# Mutating an antibody Fv against a tail assembly chaperone

The target was a tail assembly chaperone: MILQTANGPKEIKVADLDFTNLMCDLEDHDVDVMGLLDDDTRENMKIFKTIRAIIAVLTGTKDLTKAGKILSEHLKYGGSMDEVMEAFTEAMKTAGFGEEAEEPPKSGGKKTKAATE

The starting Fv, with heavy (HC) and light (LC) chains each numbered sequentially: VH: DVQLQESGPSLVKPSQTLSLTCSVTGDSVSKKFWSWIRKFPGNRLEYMGYVFISGSSSYNPSLKSRISITRDTSKNQYYLDLNSVTTEDTATYYCANGFLEYWGQGTLVTVSA VL: DIVLTQSPATLSVTPGNSVSLSCRASQSDELAFHWYQQKSHESPRLLIKFVSILDSGIPSRFSGSGSGTDFTLSINSVETEDFGMYFCQQFDFPRATFGGGTKLEIK

Computed backbone of the complex, before any changes:
Amino acid sequence: MILQTANGPKEIKVADLDFTNLMCDLEDHDVDVMGLLDDDTRENMKIFKTIRAIIAVLTGTKDLTKAGKILSEHLKYGGSMDEVMEAFTEAMKTAGFGEEAEEPPKSGGKKTKAATE
Amino acid sequence: DVQLQESGPSLVKPSQTLSLTCSVTGDSVSKKFWSWIRKFPGNRLEYMGYVFISGSSSYNPSLKSRISITRDTSKNQYYLDLNSVTTEDTATYYCANGFLEYWGQGTLVTVSA
Amino acid sequence: DIVLTQSPATLSVTPGNSVSLSCRASQSDELAFHWYQQKSHESPRLLIKFVSILDSGIPSRFSGSGSGTDFTLSINSVETEDFGMYFCQQFDFPRATFGGGTKLEIK
Repeated sequence: MILQTANGPKEIKVADLDFTNLMCDLEDHDVDVMGLLDDDTRENMKIFKTIRAIIAVLTGTKDLTKAGKILSEHLKYGGSMDEVMEAFTEAMKTAGFGEEAEEPPKSGGKKTKAATE
Repeated sequence: DVQLQESGPSLVKPSQTLSLTCSVTGDSVSKKFWSWIRKFPGNRLEYMGYVFISGSSSYNPSLKSRISITRDTSKNQYYLDLNSVTTEDTATYYCANGFLEYWGQGTLVTVSA
Repeated sequence: DIVLTQSPATLSVTPGNSVSLSCRASQSDELAFHWYQQKSHESPRLLIKFVSILDSGIPSRFSGSGSGTDFTLSINSVETEDFGMYFCQQFDFPRATFGGGTKLEIK
């Protein structure tokens, strides 16, 4: 993930994520991952708070105030919200989640749904 | 680097379907969400809806019965279809990224007999 | 439904003077509030994002402020290239809502 900073662009490697830890970390920051993928639940989502939580998870920052500063700096120095969403999508695909193809396989395939709820 | 370009007819007859294409270069349609907006004569902007990262779409309630926004990831394009148009649908139509940070140049569509 | 009310509808100013444009939201607990400029024959250009963050390449004479339901775009020492339409915009995800616009014109 490329974040813009006062000192130029900085690559942030997505933390070593496995599916269970990624989902737990997002839930700990009140991110409804299934809501991001499901149209029926997106209507009431606080997009700014959700993106801040995504930043916290993807950078390994445990403090939402620090994650908010990271987001604000990114936006100030020419970054976009789209770049944050792209990084989240890539992280979810790496964890085996968010495929757009056919319905998930019955057996022997990867699970794309959260197990934490 | 990222460019959005609207294309389609500039004149549509009442009761027909208005169909527009947004061609995206320098970015991937499949990795982000993308919006359509229109500007009426008299400078009023109206958000029309988006196609999301999942491929599903959401629409302005005022248009919900007439609108479809879809994408084709192999062509790196997304589309607007507005059914049953009237002269009140005459506007400049813009594509933009989902967060409305960068926009196409716009295309004027006139609905007239 | 969120309604954004911009005032004034038209603002006449002599270049070099400073101005403020107002936008009031009918309700808001979301800070995803933005300002756009649109000149004749151009697409909208993002000026200010998240109330007060200047977009890349926007001159420092532009600034944004506000909280709750009341938001302001300020232009210090208006230049001739600043004339045109200004729109406020707020996300109420999954929708976006625009204000009716303020026309900034030469006095």

Every structure and effect on binding described here was computed, not measured.

## HC Pro53 and Gly102, LC Ser30 and His50

The variant with proline and glycine in place of HC Ile53 and Tyr102, and serine and histidine in place of LC Glu30 and Phe50, showed far poorer predicted binding. It could not be placed reliably. Tyr102 had hydrogen-bonded to target Asp82, and Phe50 had rested against target Phe48, Leu75 and Met81, so either loss could have mattered.

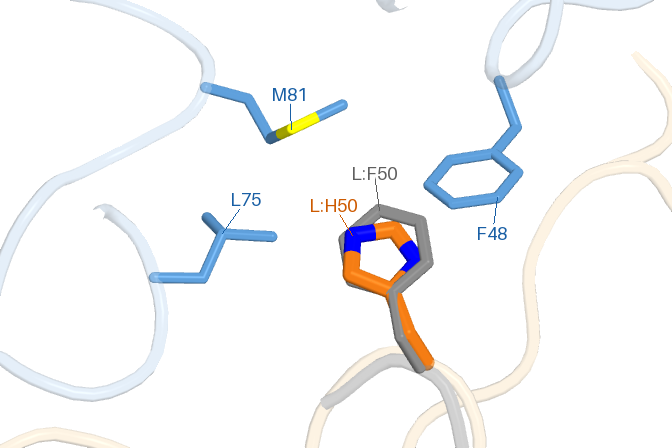
Histidine in place of LC Phe50 near target Phe48, Leu75 and Met81, with the old side chain gray, the new orange and the target blue. The close-ups each come from a single predicted structure, whose polar contacts are dashed; the text goes by what most predictions agree on, which may be fewer bonds.

## LC Ala94

Alanine in place of LC Pro94 rendered the Fv a more potent predicted binder, and this became the template for further mutations. Proline's contact with target Glu43 disappeared, but the Fv shifted: HC Lys32 formed a salt bridge with target Asp82, and HC Lys31 and Ile53 engaged target Thr89. Removing the rigid ring may have allowed this reseating.

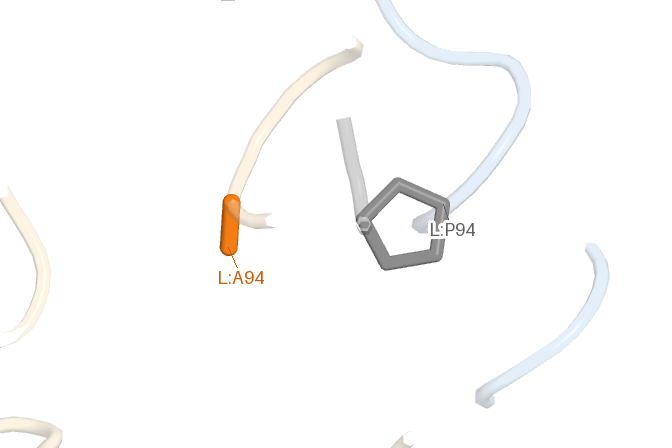
Alanine in place of LC Pro94, with no target residue near enough to draw.

## LC Leu91

With leucine in place of LC Phe91, the Fv was predicted to bind more strongly, and the template took on the mutation. Both side chains contacted target Ile47, but the smaller leucine perhaps fitted better. The pose moved, bringing LC Phe93 onto target Met85 and LC Ala94 onto target Glu43, while some HC contacts with target Glu86 and Thr89 were lost.

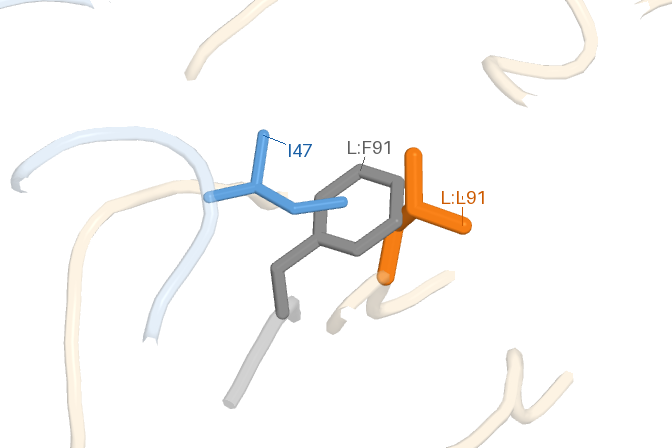
Leucine in place of LC Phe91 beside target Ile47.

## LC Glu29

The variant with glutamate in place of LC Asp29 showed essentially unchanged predicted binding and was not kept. Either carboxylate paired with target Lys46, so the extra methylene apparently added nothing.

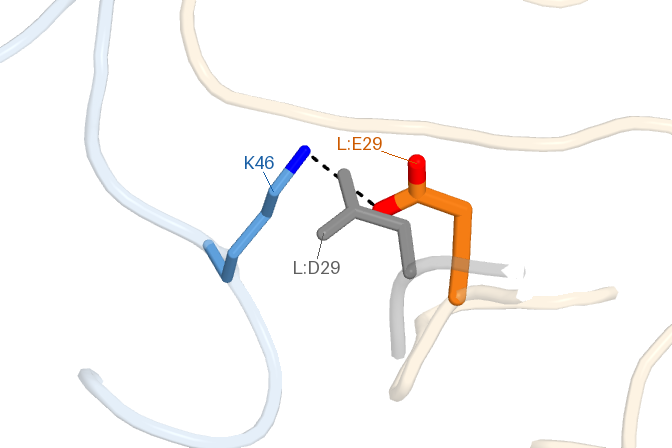
Glutamate in place of LC Asp29 beside target Lys46.

## HC Val53, Arg54, Tyr99 and Ile102

Valine, arginine, tyrosine and isoleucine in place of HC Ile53, Ser54, Phe99 and Tyr102 made the Fv a far less potent predicted binder. No dependable pose emerged. Ile102 could not reproduce tyrosine's hydrogen bond to target Asp82, and Tyr99 may have pushed a hydroxyl among the nonpolar target residues Ile47, Ile51, Met81 and Met85.

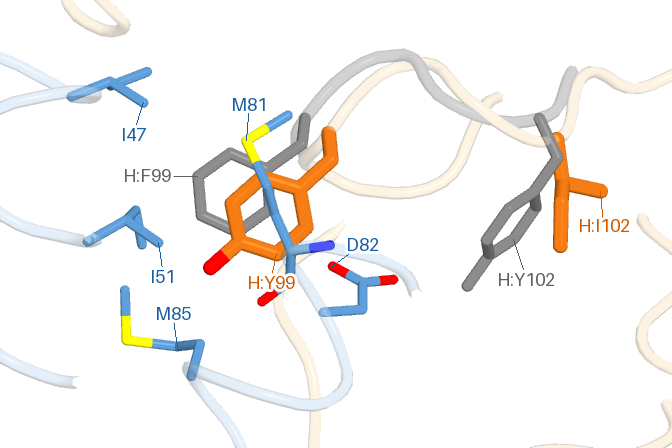
Tyrosine and isoleucine in place of HC Phe99 and Tyr102 near target Ile47, Met81 and Asp82.

## LC Gly32

With glycine in place of LC Ala32, the modelled Fv bound about as strongly as before, and the template kept alanine. The pose shifted and the methyl's contact with target Ile47 vanished, suggesting it was dispensable.

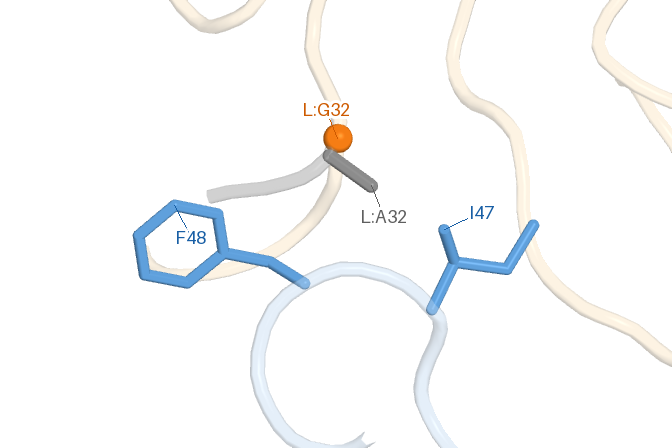
Glycine in place of LC Ala32 near target Ile47 and Phe48.

## LC Trp53

The variant with tryptophan in place of LC Ile53 showed poorer computed binding. The indole still met target Ser72, Leu75 and Lys76, but its bulk probably displaced the Fv. Despite new contacts elsewhere, HC Phe99 left target Ile51 and HC Glu101 lost its hydrogen bond to the target Met81 backbone.

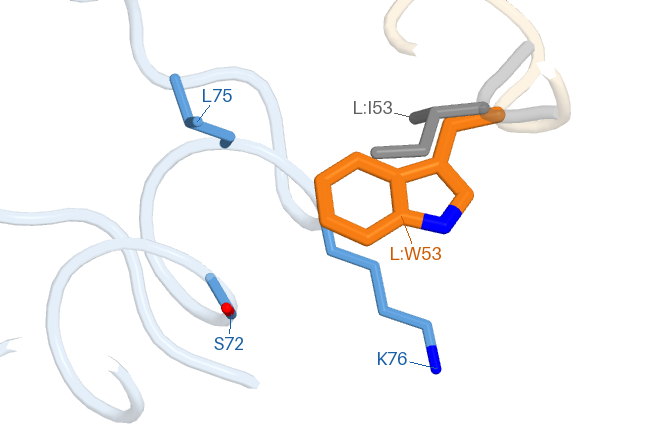
Tryptophan in place of LC Ile53 near target Ser72, Leu75 and Lys76.

## HC Thr101

Threonine in place of HC Glu101 rendered the Fv far less potent in predicted binding and left its pose uncertain. Although near the negative charge of target Asp82, glutamate had hydrogen-bonded to the backbone of target Met81 and Asp82. Threonine was presumably too short to do the same.

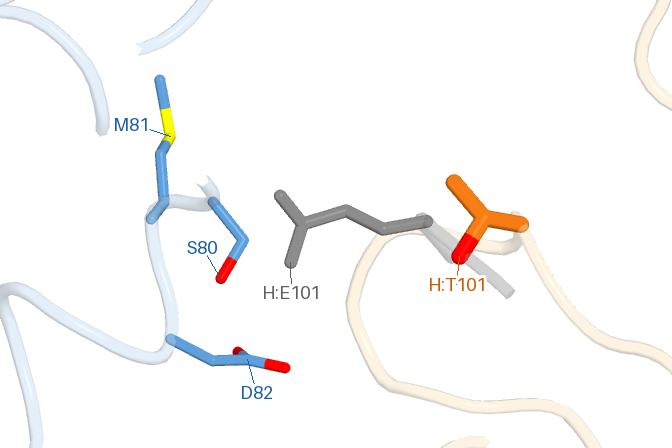
Threonine in place of HC Glu101 near target Ser80, Met81 and Asp82.

## HC Asn30, Phe54 and Leu99, LC Leu49

With asparagine, phenylalanine and leucine in place of HC Ser30, Ser54 and Phe99, and leucine in place of LC Lys49, the Fv was predicted to bind more strongly and became the template.

Ser54 had only grazed target Asp39, whereas Phe54 lay against target Leu37, Thr89, Lys93 and Gly98 and made a main-chain hydrogen bond with target Ala101. Asn30, at a previously idle position, hydrogen-bonded to target Lys93 and Glu100. Leu99 retained only target Met81 from phenylalanine's broad footprint, and Leu49 stayed against target Leu75 without lysine's hydrogen bond. The new contacts plausibly outweighed these losses, though no mutation was tested alone.

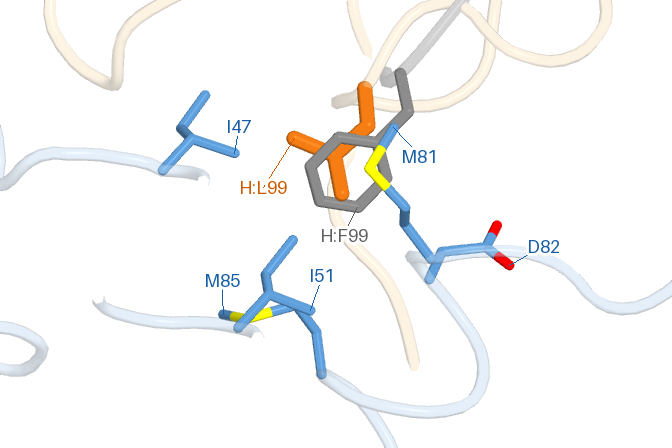
Leucine in place of HC Phe99 near target Ile47, Ile51, Met81 and Met85.

## HC Met101, LC Ile55, Met92 and Gln93

The variant with methionine in place of HC Glu101, and isoleucine, methionine and glutamine in place of LC Asp55, Asp92 and Phe93, showed far poorer predicted binding and no reliable pose. Both aspartates had been peripheral. Likelier causes were losing Glu101's hydrogen bonds and putting a polar amide where Phe93 had covered target Leu36, Met45, Ile47 and Met85.

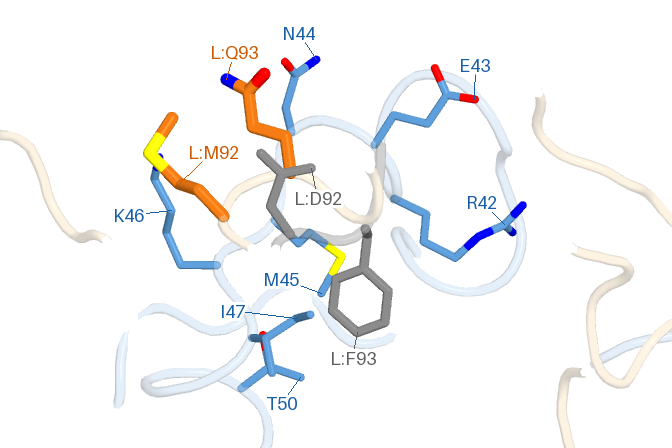
Methionine and glutamine in place of LC Asp92 and Phe93 near target Arg42, Met45 and Ile47.

## HC Gly58, LC Gly54, His91 and Met94

Glycine in place of HC Ser58, with glycine, histidine and methionine in place of LC Leu54, Leu91 and Ala94, made the Fv a less potent predicted binder. Gly58 gave up a hydrogen bond to target Glu43, Met94 moved from that residue to target Arg42, and the more polar His91 scarcely reached target Ile47. LC position 54 stayed marginal. A new hydrogen bond from HC Ser56 to target Arg42 apparently could not compensate.

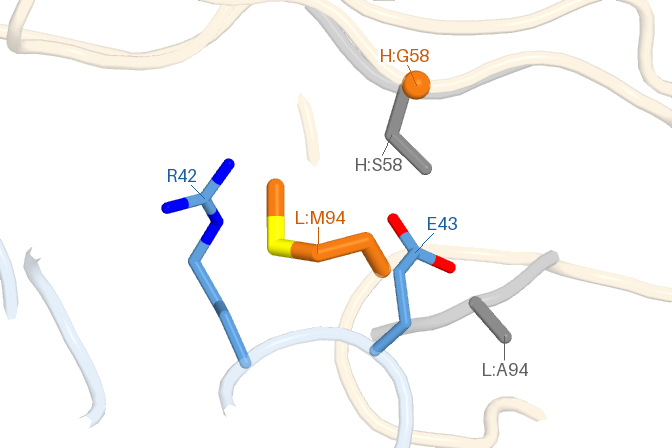
Methionine in place of LC Ala94 and glycine in place of HC Ser58 near target Arg42 and Glu43.

## HC Thr53 and Trp59, LC Met31 and Trp32

With threonine and tryptophan in place of HC Ile53 and Tyr59, and methionine and tryptophan in place of LC Leu31 and Ala32, the Fv was expected to bind far more weakly. Its placement was unresolved. Ile53 had contacted target Thr89, and Leu31 target Phe48. Trp32 may have crowded target Ile47 and Phe48, which alanine had merely brushed.

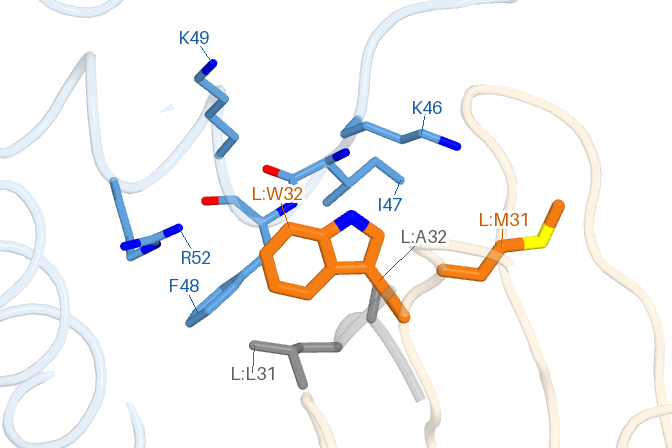
Methionine and tryptophan in place of LC Leu31 and Ala32 near target Ile47 and Phe48.

## HC Ile27 and Leu102, LC Thr56 and Leu93

The variant with isoleucine and leucine in place of HC Asp27 and Tyr102, and threonine and leucine in place of LC Ser56 and Phe93, showed far poorer computed binding, without a trustworthy pose. Any relief of repulsion between Asp27 and target Glu86 was probably outweighed by losing Tyr102's hydrogen bond to target Asp82 or Phe93's broad aromatic contact.

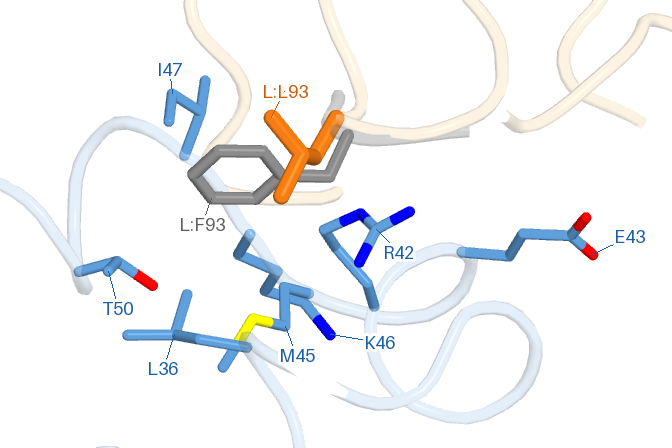
Leucine in place of LC Phe93 near target Leu36, Met45 and Ile47.

## LC Pro32, Trp50, Asp56 and Phe91

Proline, tryptophan, aspartate and phenylalanine in place of LC Ala32, Phe50, Ser56 and Leu91 rendered the Fv far less potent in predicted binding. No convincing complex resulted. Two larger side chains may have overfilled the space around target Ile47, and aspartate may have disrupted serine's hydrogen bonds to the backbone of target Lys76 and Gly78.

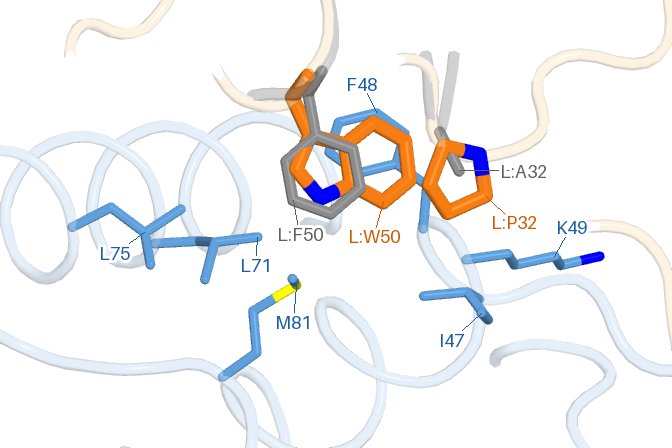
Proline and tryptophan in place of LC Ala32 and Phe50 near target Ile47, Phe48 and Leu75.

## LC Leu53

With leucine in place of LC Ile53, the Fv was predicted to bind far more weakly. Leucine kept the contacts with target Ser72 and Leu75, but the pose shifted, separating LC Glu30, Leu31 and Phe50 from target Lys46, Phe48 and Ile47, respectively. Isoleucine's branching seemed to help position the light chain.

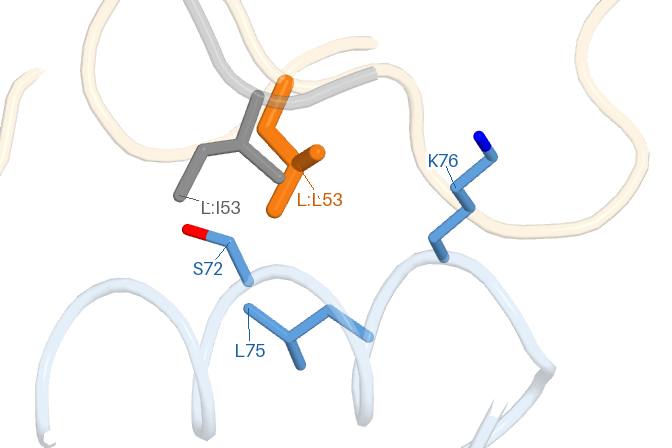
Leucine in place of LC Ile53 near target Ser72, Leu75 and Lys76.

## HC Asn101

The variant with asparagine in place of HC Glu101 showed far poorer predicted binding and could not be positioned with confidence. Asparagine can hydrogen-bond but, like threonine, probably lacked the reach and charge to hold the backbone of target Met81 and Asp82.

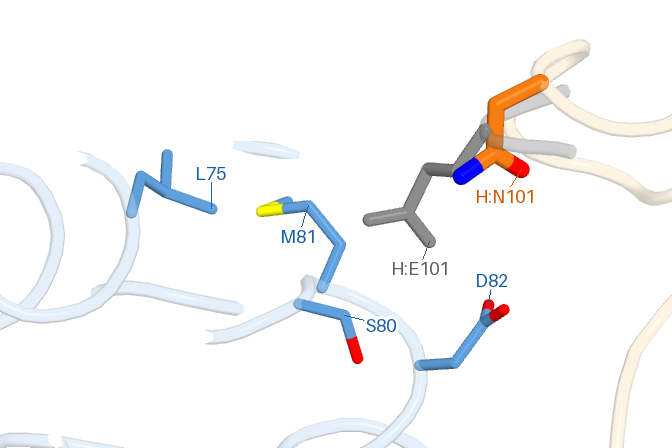
Asparagine in place of HC Glu101 near target Ser80, Met81 and Asp82.

## The final Fv and what the predictions favored

The best design carried HC Asn30, Phe54 and Leu99 with LC Leu49, Leu91 and Ala94, and was predicted to bind far better than the starting Fv.

Its sequence was: VH: DVQLQESGPSLVKPSQTLSLTCSVTGDSVNKKFWSWIRKFPGNRLEYMGYVFIFGSSSYNPSLKSRISITRDTSKNQYYLDLNSVTTEDTATYYCANGLLEYWGQGTLVTVSA VL: DIVLTQSPATLSVTPGNSVSLSCRASQSDELAFHWYQQKSHESPRLLILFVSILDSGIPSRFSGSGSGTDFTLSINSVETEDFGMYFCQQLDFARATFGGGTKLEIK

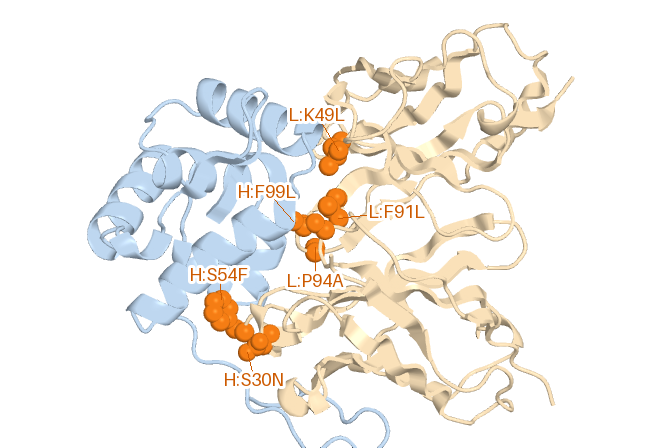
The final complex, with the target pale blue, the Fv pale orange and the mutated side chains as orange spheres.

The predictions favored closely fitted nonpolar side chains over target Ile47, Phe48, Leu75, Met81 and Met85: leucine at LC 91, isoleucine at LC 53 and, judging only from combined mutations, phenylalanines at LC 50 and 93. Alanine was preferred to proline at LC 94.

The clearest polar requirement was HC Glu101 against the backbone of target Met81 and Asp82, probably supported by HC Tyr102. Either acid at LC 29 suited target Lys46. HC Phe54 and Asn30 extended the interface toward target Lys93 and Glu100, though their individual worth remained unknown.

The predictions argued against shorter, neutral residues at HC 101, against enlarging or rebranching LC Ile53 and, less certainly, against adding bulk or polarity around target Ile47 and Phe48.